Scientist: The target is the ribonuclease P protein component from Pseudomonadota: MPGPAADAQTGHRPQGFPIRLRLTRAADFEAVFKQGRRSADRLFTVLYRPSGFEHSRLGMTTSAKRLRTAVARNRVRRQVRESFRQGGIRDLGLDIVVLVRETAATATNADIRSSLAGHWRRLQRDMLPQS

The starting nanobody, numbered sequentially along its chain, is: DVQLVESGGGLVQPGGSLRLSCAYSGSITNFDFLDWYRQAPGKERELVAGIAMVDSPYADSTNYADSVKGRFTISRDSAKNTVYLQMNSLKPEDTAVYYCNAMYVYGIKLYEYWGQGTQVTVSS

Folding the sequences together gives this model.
């Protein structure tokens, strides 16, 4: 099972991504993997389940084969964190793990944003009733 | 040294059925996700069906593209290290090369593997 991801995720910490919005404990990752739902496309696989809080939390894993340098990983991680912050899912009360697939290494930032926005809309539709 | 080998493709009439197999072997066999993708000529590769190998409170961890729901069934035989795609009520638009994809997560790293593909042709 994935170990603690927090230190790898925080090696390039953006100032507006506080620790309470980060999924850091191995047990919490395991719960998402074992009990979560899945949204997948070519660039990302997104796993999610209710967090038990009013806010959502974000964890990530990245392709070992194609995202081997810190620079490459940090570009994609920054896009994922920015999309999470802006995508209308922070207050859905979800624990979310994003698996960054190998094709994301060569995708444009626009393609990454478009893919993640699609995932966030699916999570919204799936987990919350709309009035 | 991970290998995924697809088989079971072929030519079939509309309304027919095929069962695809993906046999996996090598240094990793305890994958977290095993998926089928397809790519039709001139189109991008798209997810068809997938299995998450982790226990879940949801529908035994399967996922399908809307275009194949009710017609295709993904399954696995862990004793044989094989995942299957049962394809029923086939349509000309299902014509594509079908690829097996496996994903393994270890810590913060994601490992992915692809098969070579098997052709499915649905033609009257």
């Amino acid at each position: 099972m994935p170990g603690p991801a927090a230190d790898a995720q925080t090696g390039h910490r953006p100032q507006g991504f506080p620790i309470r919005l980060r999924l850091t404990r191995a047990a919490d990752f395991e719960a998402v993997f074992k009990q979560g739902r899945r949204s997948a496309d070519r660039l990302f696989t997104v796993l999610y389940r209710p967090s038990g809080f009013e806010h959502s939390r974000l964890g990530m894993t990245t392709s070992a084969k194609r995202l081997r340098t810190a620079v490459a990983r940090n570009r994609v991680r920054r896009q994922v964190r920015e999309s999470f912050r802006q995508g209308g899912i922070r207050d859905l009360g979800l624990d979310i793990v994003v698996l960054v697939r190998e094709t994301a290494a060569t995708a444009t930032n626009a393609d990454i944003r478009s893919s993640l926005a699609g995932h966030w809309r699916r999570l919204q539709r799936d987990m919350l009733p709309q009035s | 040294d991970v290998q995924l080998v697809e088989s079971g493709g072929g030519l079939v009439q509309p309304g027919g059925s095929l069962r695809l197999s993906c046999a996996y072997s090598g240094s990793i066999t305890n994958f977290d996700f095993l998926d089928w993708y397809r790519q039709a000529p001139g189109k991008e590769r798209e997810l068809v069906a997938g299995i998450a190998m982790v226990d879940s409170p949801y529908a035994d961890s399967t996922n399908y593209a809307d275009s194949v729901k009710g017609r295709f069934t993904i399954s696995r035989d862990s004793a044989k290290n094989t995942v299957y795609l049962q394809m029923n009520s086939l349509k000309p638009e299902d014509t594509a090369v079908y690829y097996c994809n496996a994903m393994y997560v270890y810590g913060i790293k994601l490992y992915e593997y692809w098969g070579q593909g098997t052709q499915v042709t649905v033609s009257s």

Colleague: All structures and binding outcomes here are computed predictions, not measurements.

Scientist: Do K109H and L110I, in CDR3, strengthen the binder's hold?

Colleague: No, predicted binding gets weaker, so the starting design stays. H109 still rests on target A64. I110 trades packing on target R101 for T61, T62 and V100, while binder N101 loses its hydrogen bond to R101. Either change could be responsible.

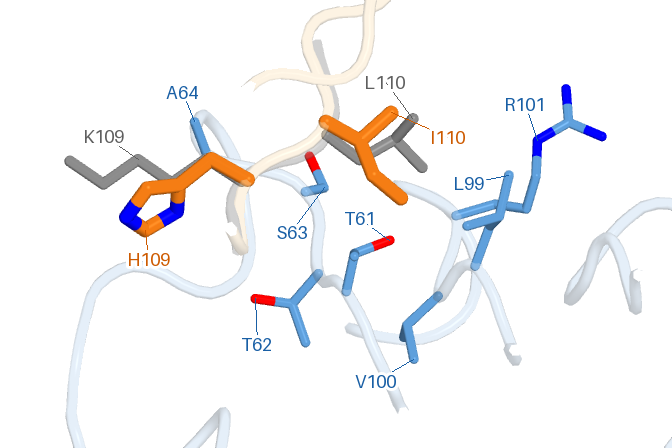
L110I and K109H near target T61, A64, L99 and R101, with old side chains gray, new ones orange and target residues blue. Here and below, any dashes link polar atoms that lie close in one sampled model; the discussion ignores those that don't recur across predictions.

Scientist: Is the interaction likely to be reinforced by F33L in CDR1 with E112T in CDR3?

Colleague: No, it's predicted to be badly undermined, and neither is kept. Binder F33 packs against target R38, L47 and L99, and E112 forms a salt bridge with target R101. Losing the ring or the charge could matter, but the variant's pose is too uncertain to tell.

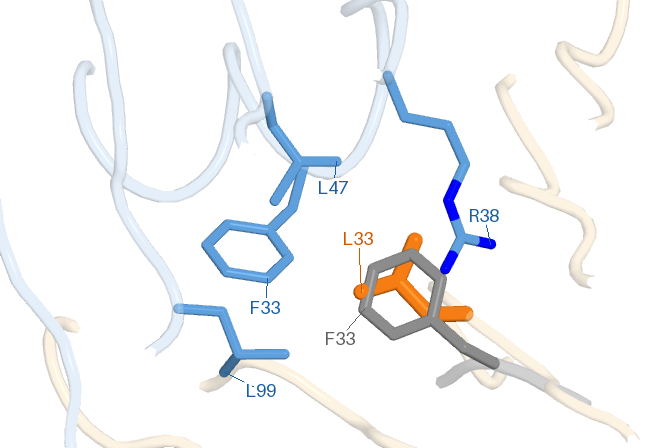
F33L beside target F33, R38, L47 and L99.

Scientist: After S56N in CDR2, plus Y106G and K109R in CDR3, does it bind more or less avidly?

Colleague: More avidly, by prediction, making this the current lead. S56 has no stable contact, whereas N56 hydrogen-bonds to the target backbone at K34, Q35 and G36. R109 keeps target A64 and reaches the L67 backbone, despite the target's positive R73 nearby. Position 106 stays unengaged. The new bonds may help, but no change is isolated.

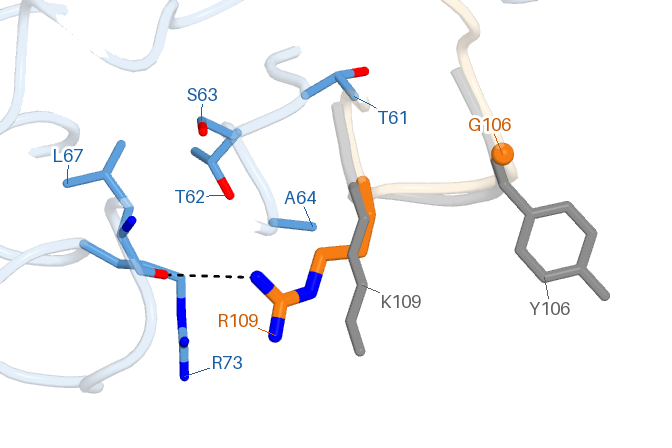
K109R and Y106G with target A64, L67 and R73.

Scientist: What's the predicted effect of D55P in CDR2 with L110Y?

Colleague: Positive, and both join the current lead. P55 gives up a faint contact with target K34. Y110 leaves target R101 but keeps L99, lies along T61 to S63 and hydrogen-bonds to the V100 backbone. A ring with a hydroxyl plausibly suits this partly polar patch, though the proline may contribute.

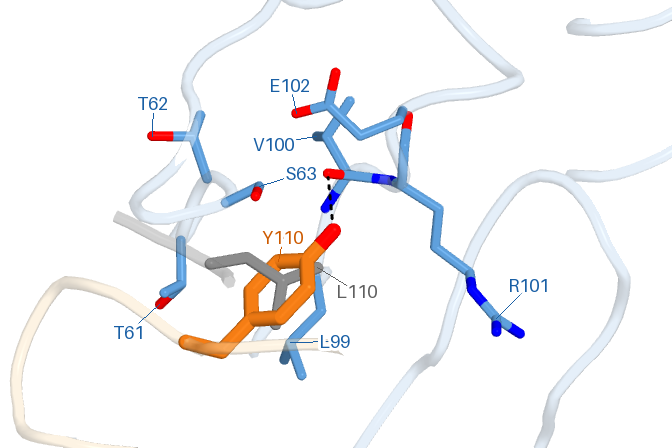
L110Y among target T61, T62, S63, L99 and V100.

Scientist: Is binding lost with I108S in CDR3?

Colleague: No, it's predicted to be preserved, and the current lead stands. Isoleucine only grazes target T61 here, and serine grazes T61 and T62, which may explain the tolerance.

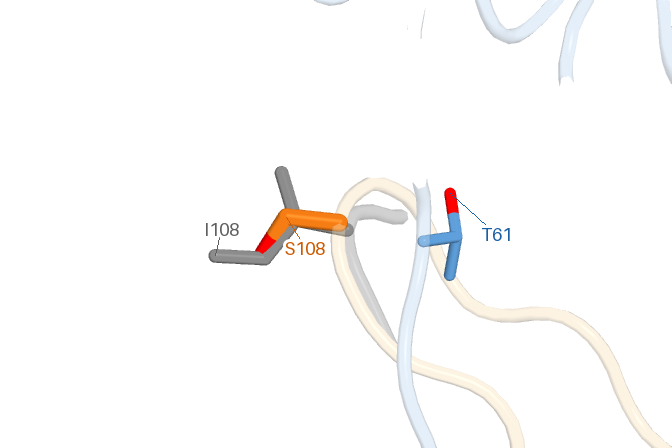
I108S beside target T61.

Scientist: Do A52D in CDR2 and M103I in CDR3 reduce binding?

Colleague: No, modelled binding holds, though neither is adopted. Previously unengaged, position 52 gains a salt bridge to target R38, while binder N63 loses its hydrogen bond to that arginine. I103 meets target L99 more lightly than methionine does. Gains and losses may cancel.

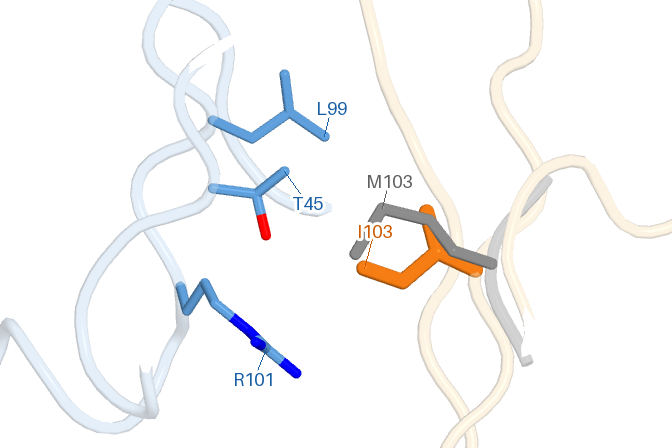
M103I near target T45, L99 and R101.

Scientist: Do F33D, Y58Q and Y111F, one in each CDR, strengthen the hold?

Colleague: No, predicted binding gets much weaker, so all are dropped. In the current lead, binder F33 lies against target R38 and L47, Y58 against Q35, and Y111 against A64. Putting a charge beside a leucine could be costly, but no reliable pose emerges to confirm that.

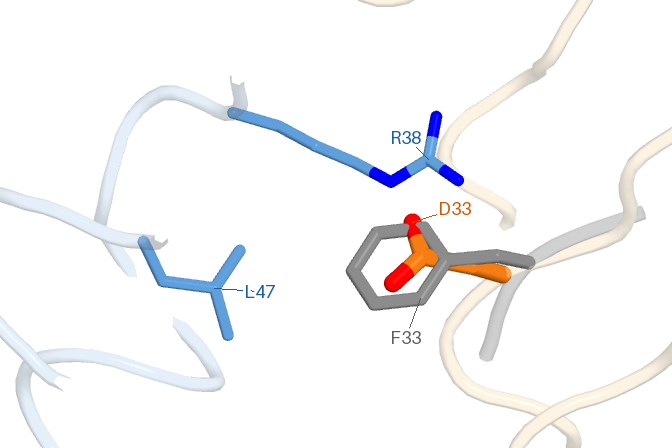
F33D beside target R38 and L47.

Scientist: Is V105L, in CDR3, likely to reinforce the interaction?

Colleague: Yes, that's the prediction, and it joins the current lead. Both side chains lean on F33 in a target helix. The longer leucine may fit that ring better, but the contacts alone don't explain the gain.

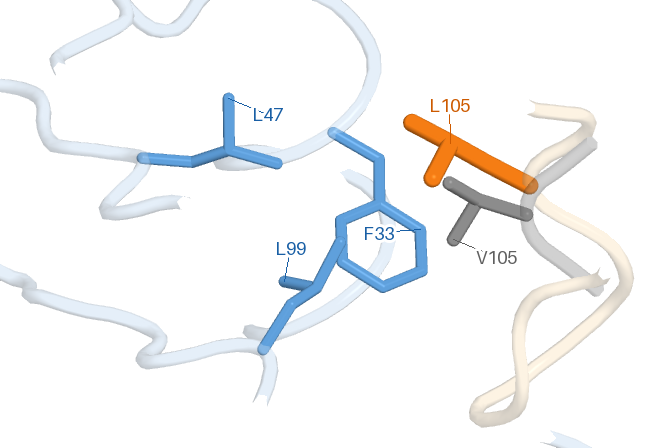
V105L near target F33, L47 and L99.

Scientist: After N56W and E112Q, is binding more or less avid?

Colleague: Far less avid in the prediction, so neither stays. Tryptophan loses asparagine's hold on target Q35 and G36, and binder Y58 and A59 let go of target R37. Neutral Q112 makes only a hydrogen bond to target R101 in place of the salt bridge. Both changes could contribute.

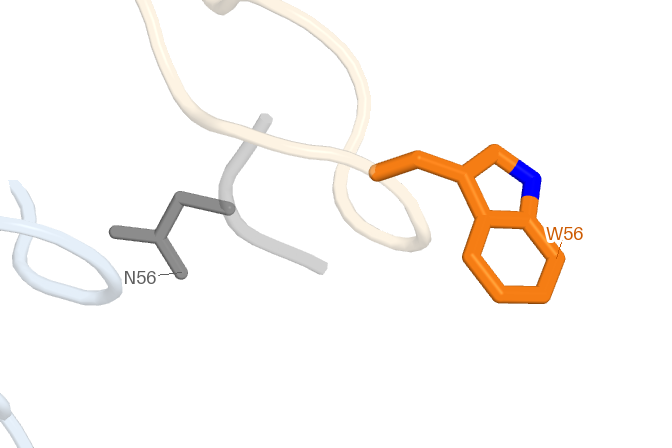
N56W, with the old binder laid onto the new pose.

Scientist: What's the expected effect of I108T with Y110L?

Colleague: Strongly negative, and the current lead stands. In its structure, I108 now packs against target A26 and F29, whereas T108 merely brushes T61 and T62. L110 retains backbone pairing but loses the hydrogen bond to target V100. Since serine is tolerated at 108 in an earlier variant, I suspect the missing tyrosine more.

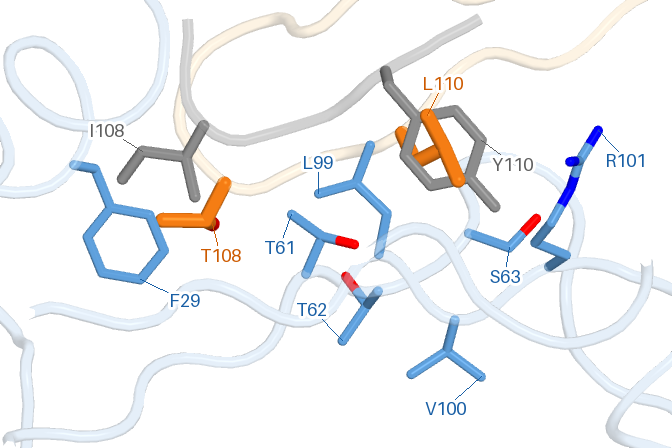
Y110L and I108T with target F29, T61, L99 and V100.

Scientist: Is binding lost with F33L, L105I and I108E?

Colleague: Yes, predicted binding declines sharply, and none is kept. Binder L33 retains target R38 but loses L47, and I105 still meets target F33. Charged E108 leaves the target's nonpolar A26 and F29. The pose also shifts and binder N56 loses its contacts, so the cause is hard to place.

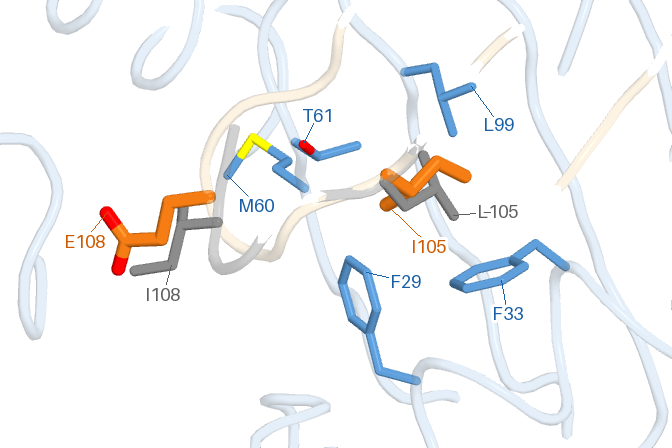
I108E and L105I near target F29, F33 and T61, with the old binder laid onto the new pose.

Scientist: Do N56S, L105Q and Y111A reduce binding?

Colleague: Yes, they greatly reduce computed binding and are discarded. They shorten the side chain at target Q35 and G36, make the partner of target F33 polar, and remove a ring from beside target A64. Each might hurt, but the variant can't be placed with confidence.

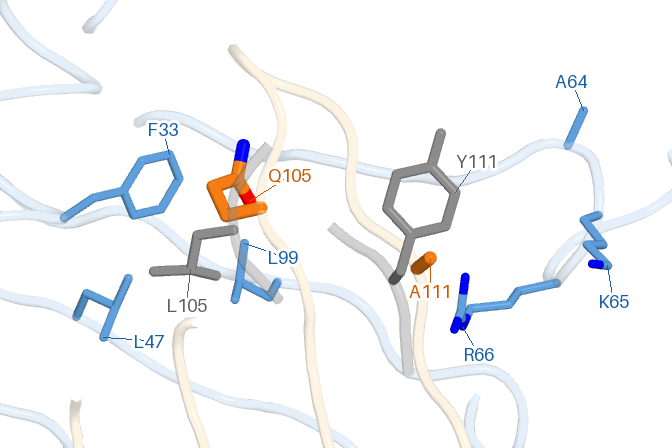
L105Q and Y111A with target F33, A64, K65 and L99.

Scientist: Do L105A, R109G and E112D strengthen the hold?

Colleague: No, it's predicted to be much weaker, so the current lead remains. G109 loses target A64. A105 still touches target F33, and D112 still pairs with target R101. All three residues are smaller, so the surviving contacts may be poorer ones.

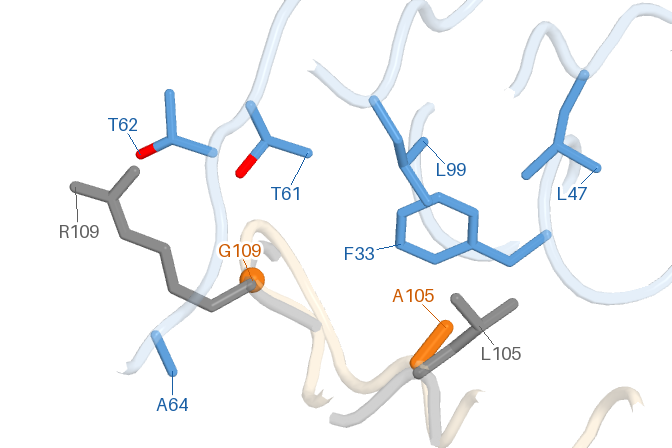
R109G and L105A near target F33, T61, T62 and A64.

Scientist: Is Y110S likely to reinforce the interaction?

Colleague: No, it's expected to undermine it, so tyrosine stays. Serine hydrogen-bonds to target T61 and pairs backbones with T62 and A64, but the ring's packing and the bond to target V100 disappear. This single change suggests that backbone pairing can't replace them.

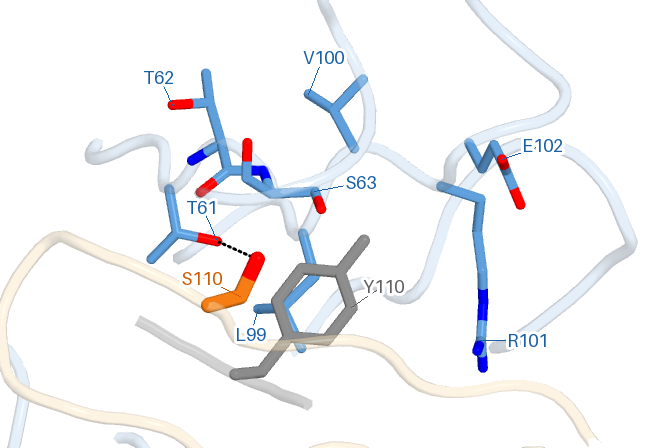
Y110S among target T61, T62, S63, L99 and V100.

Scientist: After M103I and R109T, does it bind more or less avidly?

Colleague: Apparently neither; predicted binding looks unchanged, and they aren't adopted. I103 keeps target L99, while T109 keeps target A64 and adds a backbone hydrogen bond to T61. Positive charge at 109 seems dispensable.

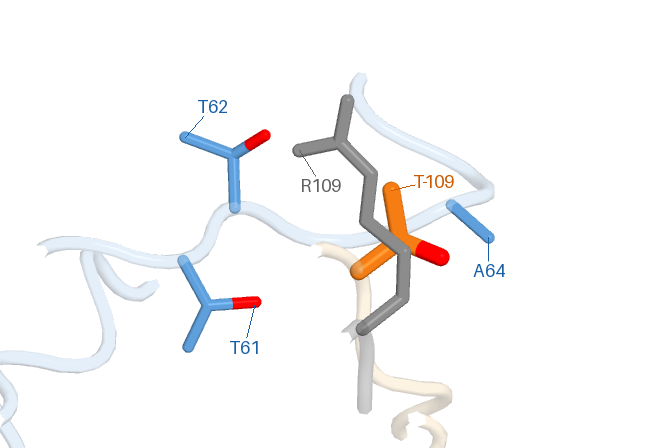
R109T beside target T61, T62 and A64.

Scientist: Which design is best overall?

Colleague: The one carrying D55P, S56N, V105L, Y106G, K109R and L110Y. It's predicted to bind far better than the start, with a confidently modelled interface. Its sequence is: DVQLVESGGGLVQPGGSLRLSCAYSGSITNFDFLDWYRQAPGKERELVAGIAMVPNPYADSTNYADSVKGRFTISRDSAKNTVYLQMNSLKPEDTAVYYCNAMYLGGIRYYEYWGQGTQVTVSS

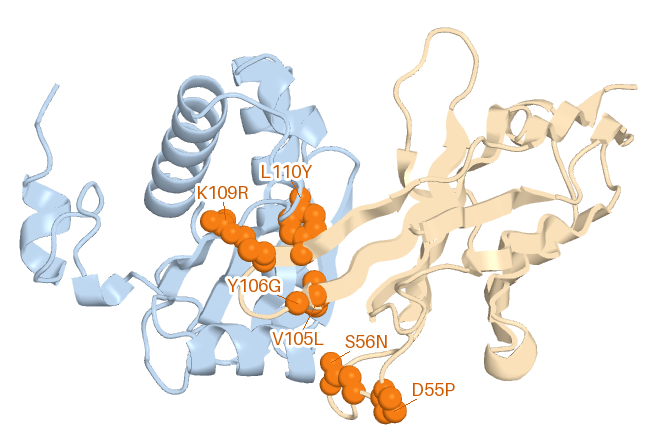
The final complex, with the target pale blue, the binder pale orange and side chains that differ from the start as orange spheres.

Scientist: So what does this target want from a binder?

Colleague: The predictions most clearly favor leucine at 105 against target F33, and tyrosine at 110 between the target's T61 to S63 stretch and its L99 and V100. Single changes support both.

From combined changes, and so less certainly, they favor phenylalanine at binder 33 against target R38 and L47, asparagine at 56 for the target's G36 backbone, and glutamate at 112 for target R101. Binder D35 and E44 also pair with target arginines, R38 and R42, though neither is varied.

Position 103 accepts methionine or isoleucine, 109 accepts arginine or threonine, and 108 tolerates serine, at least alongside V105. The predictions argue against shrinking 110, and against combinations that remove the ring at 33, replace the glutamate at 112, or make 105 small or polar.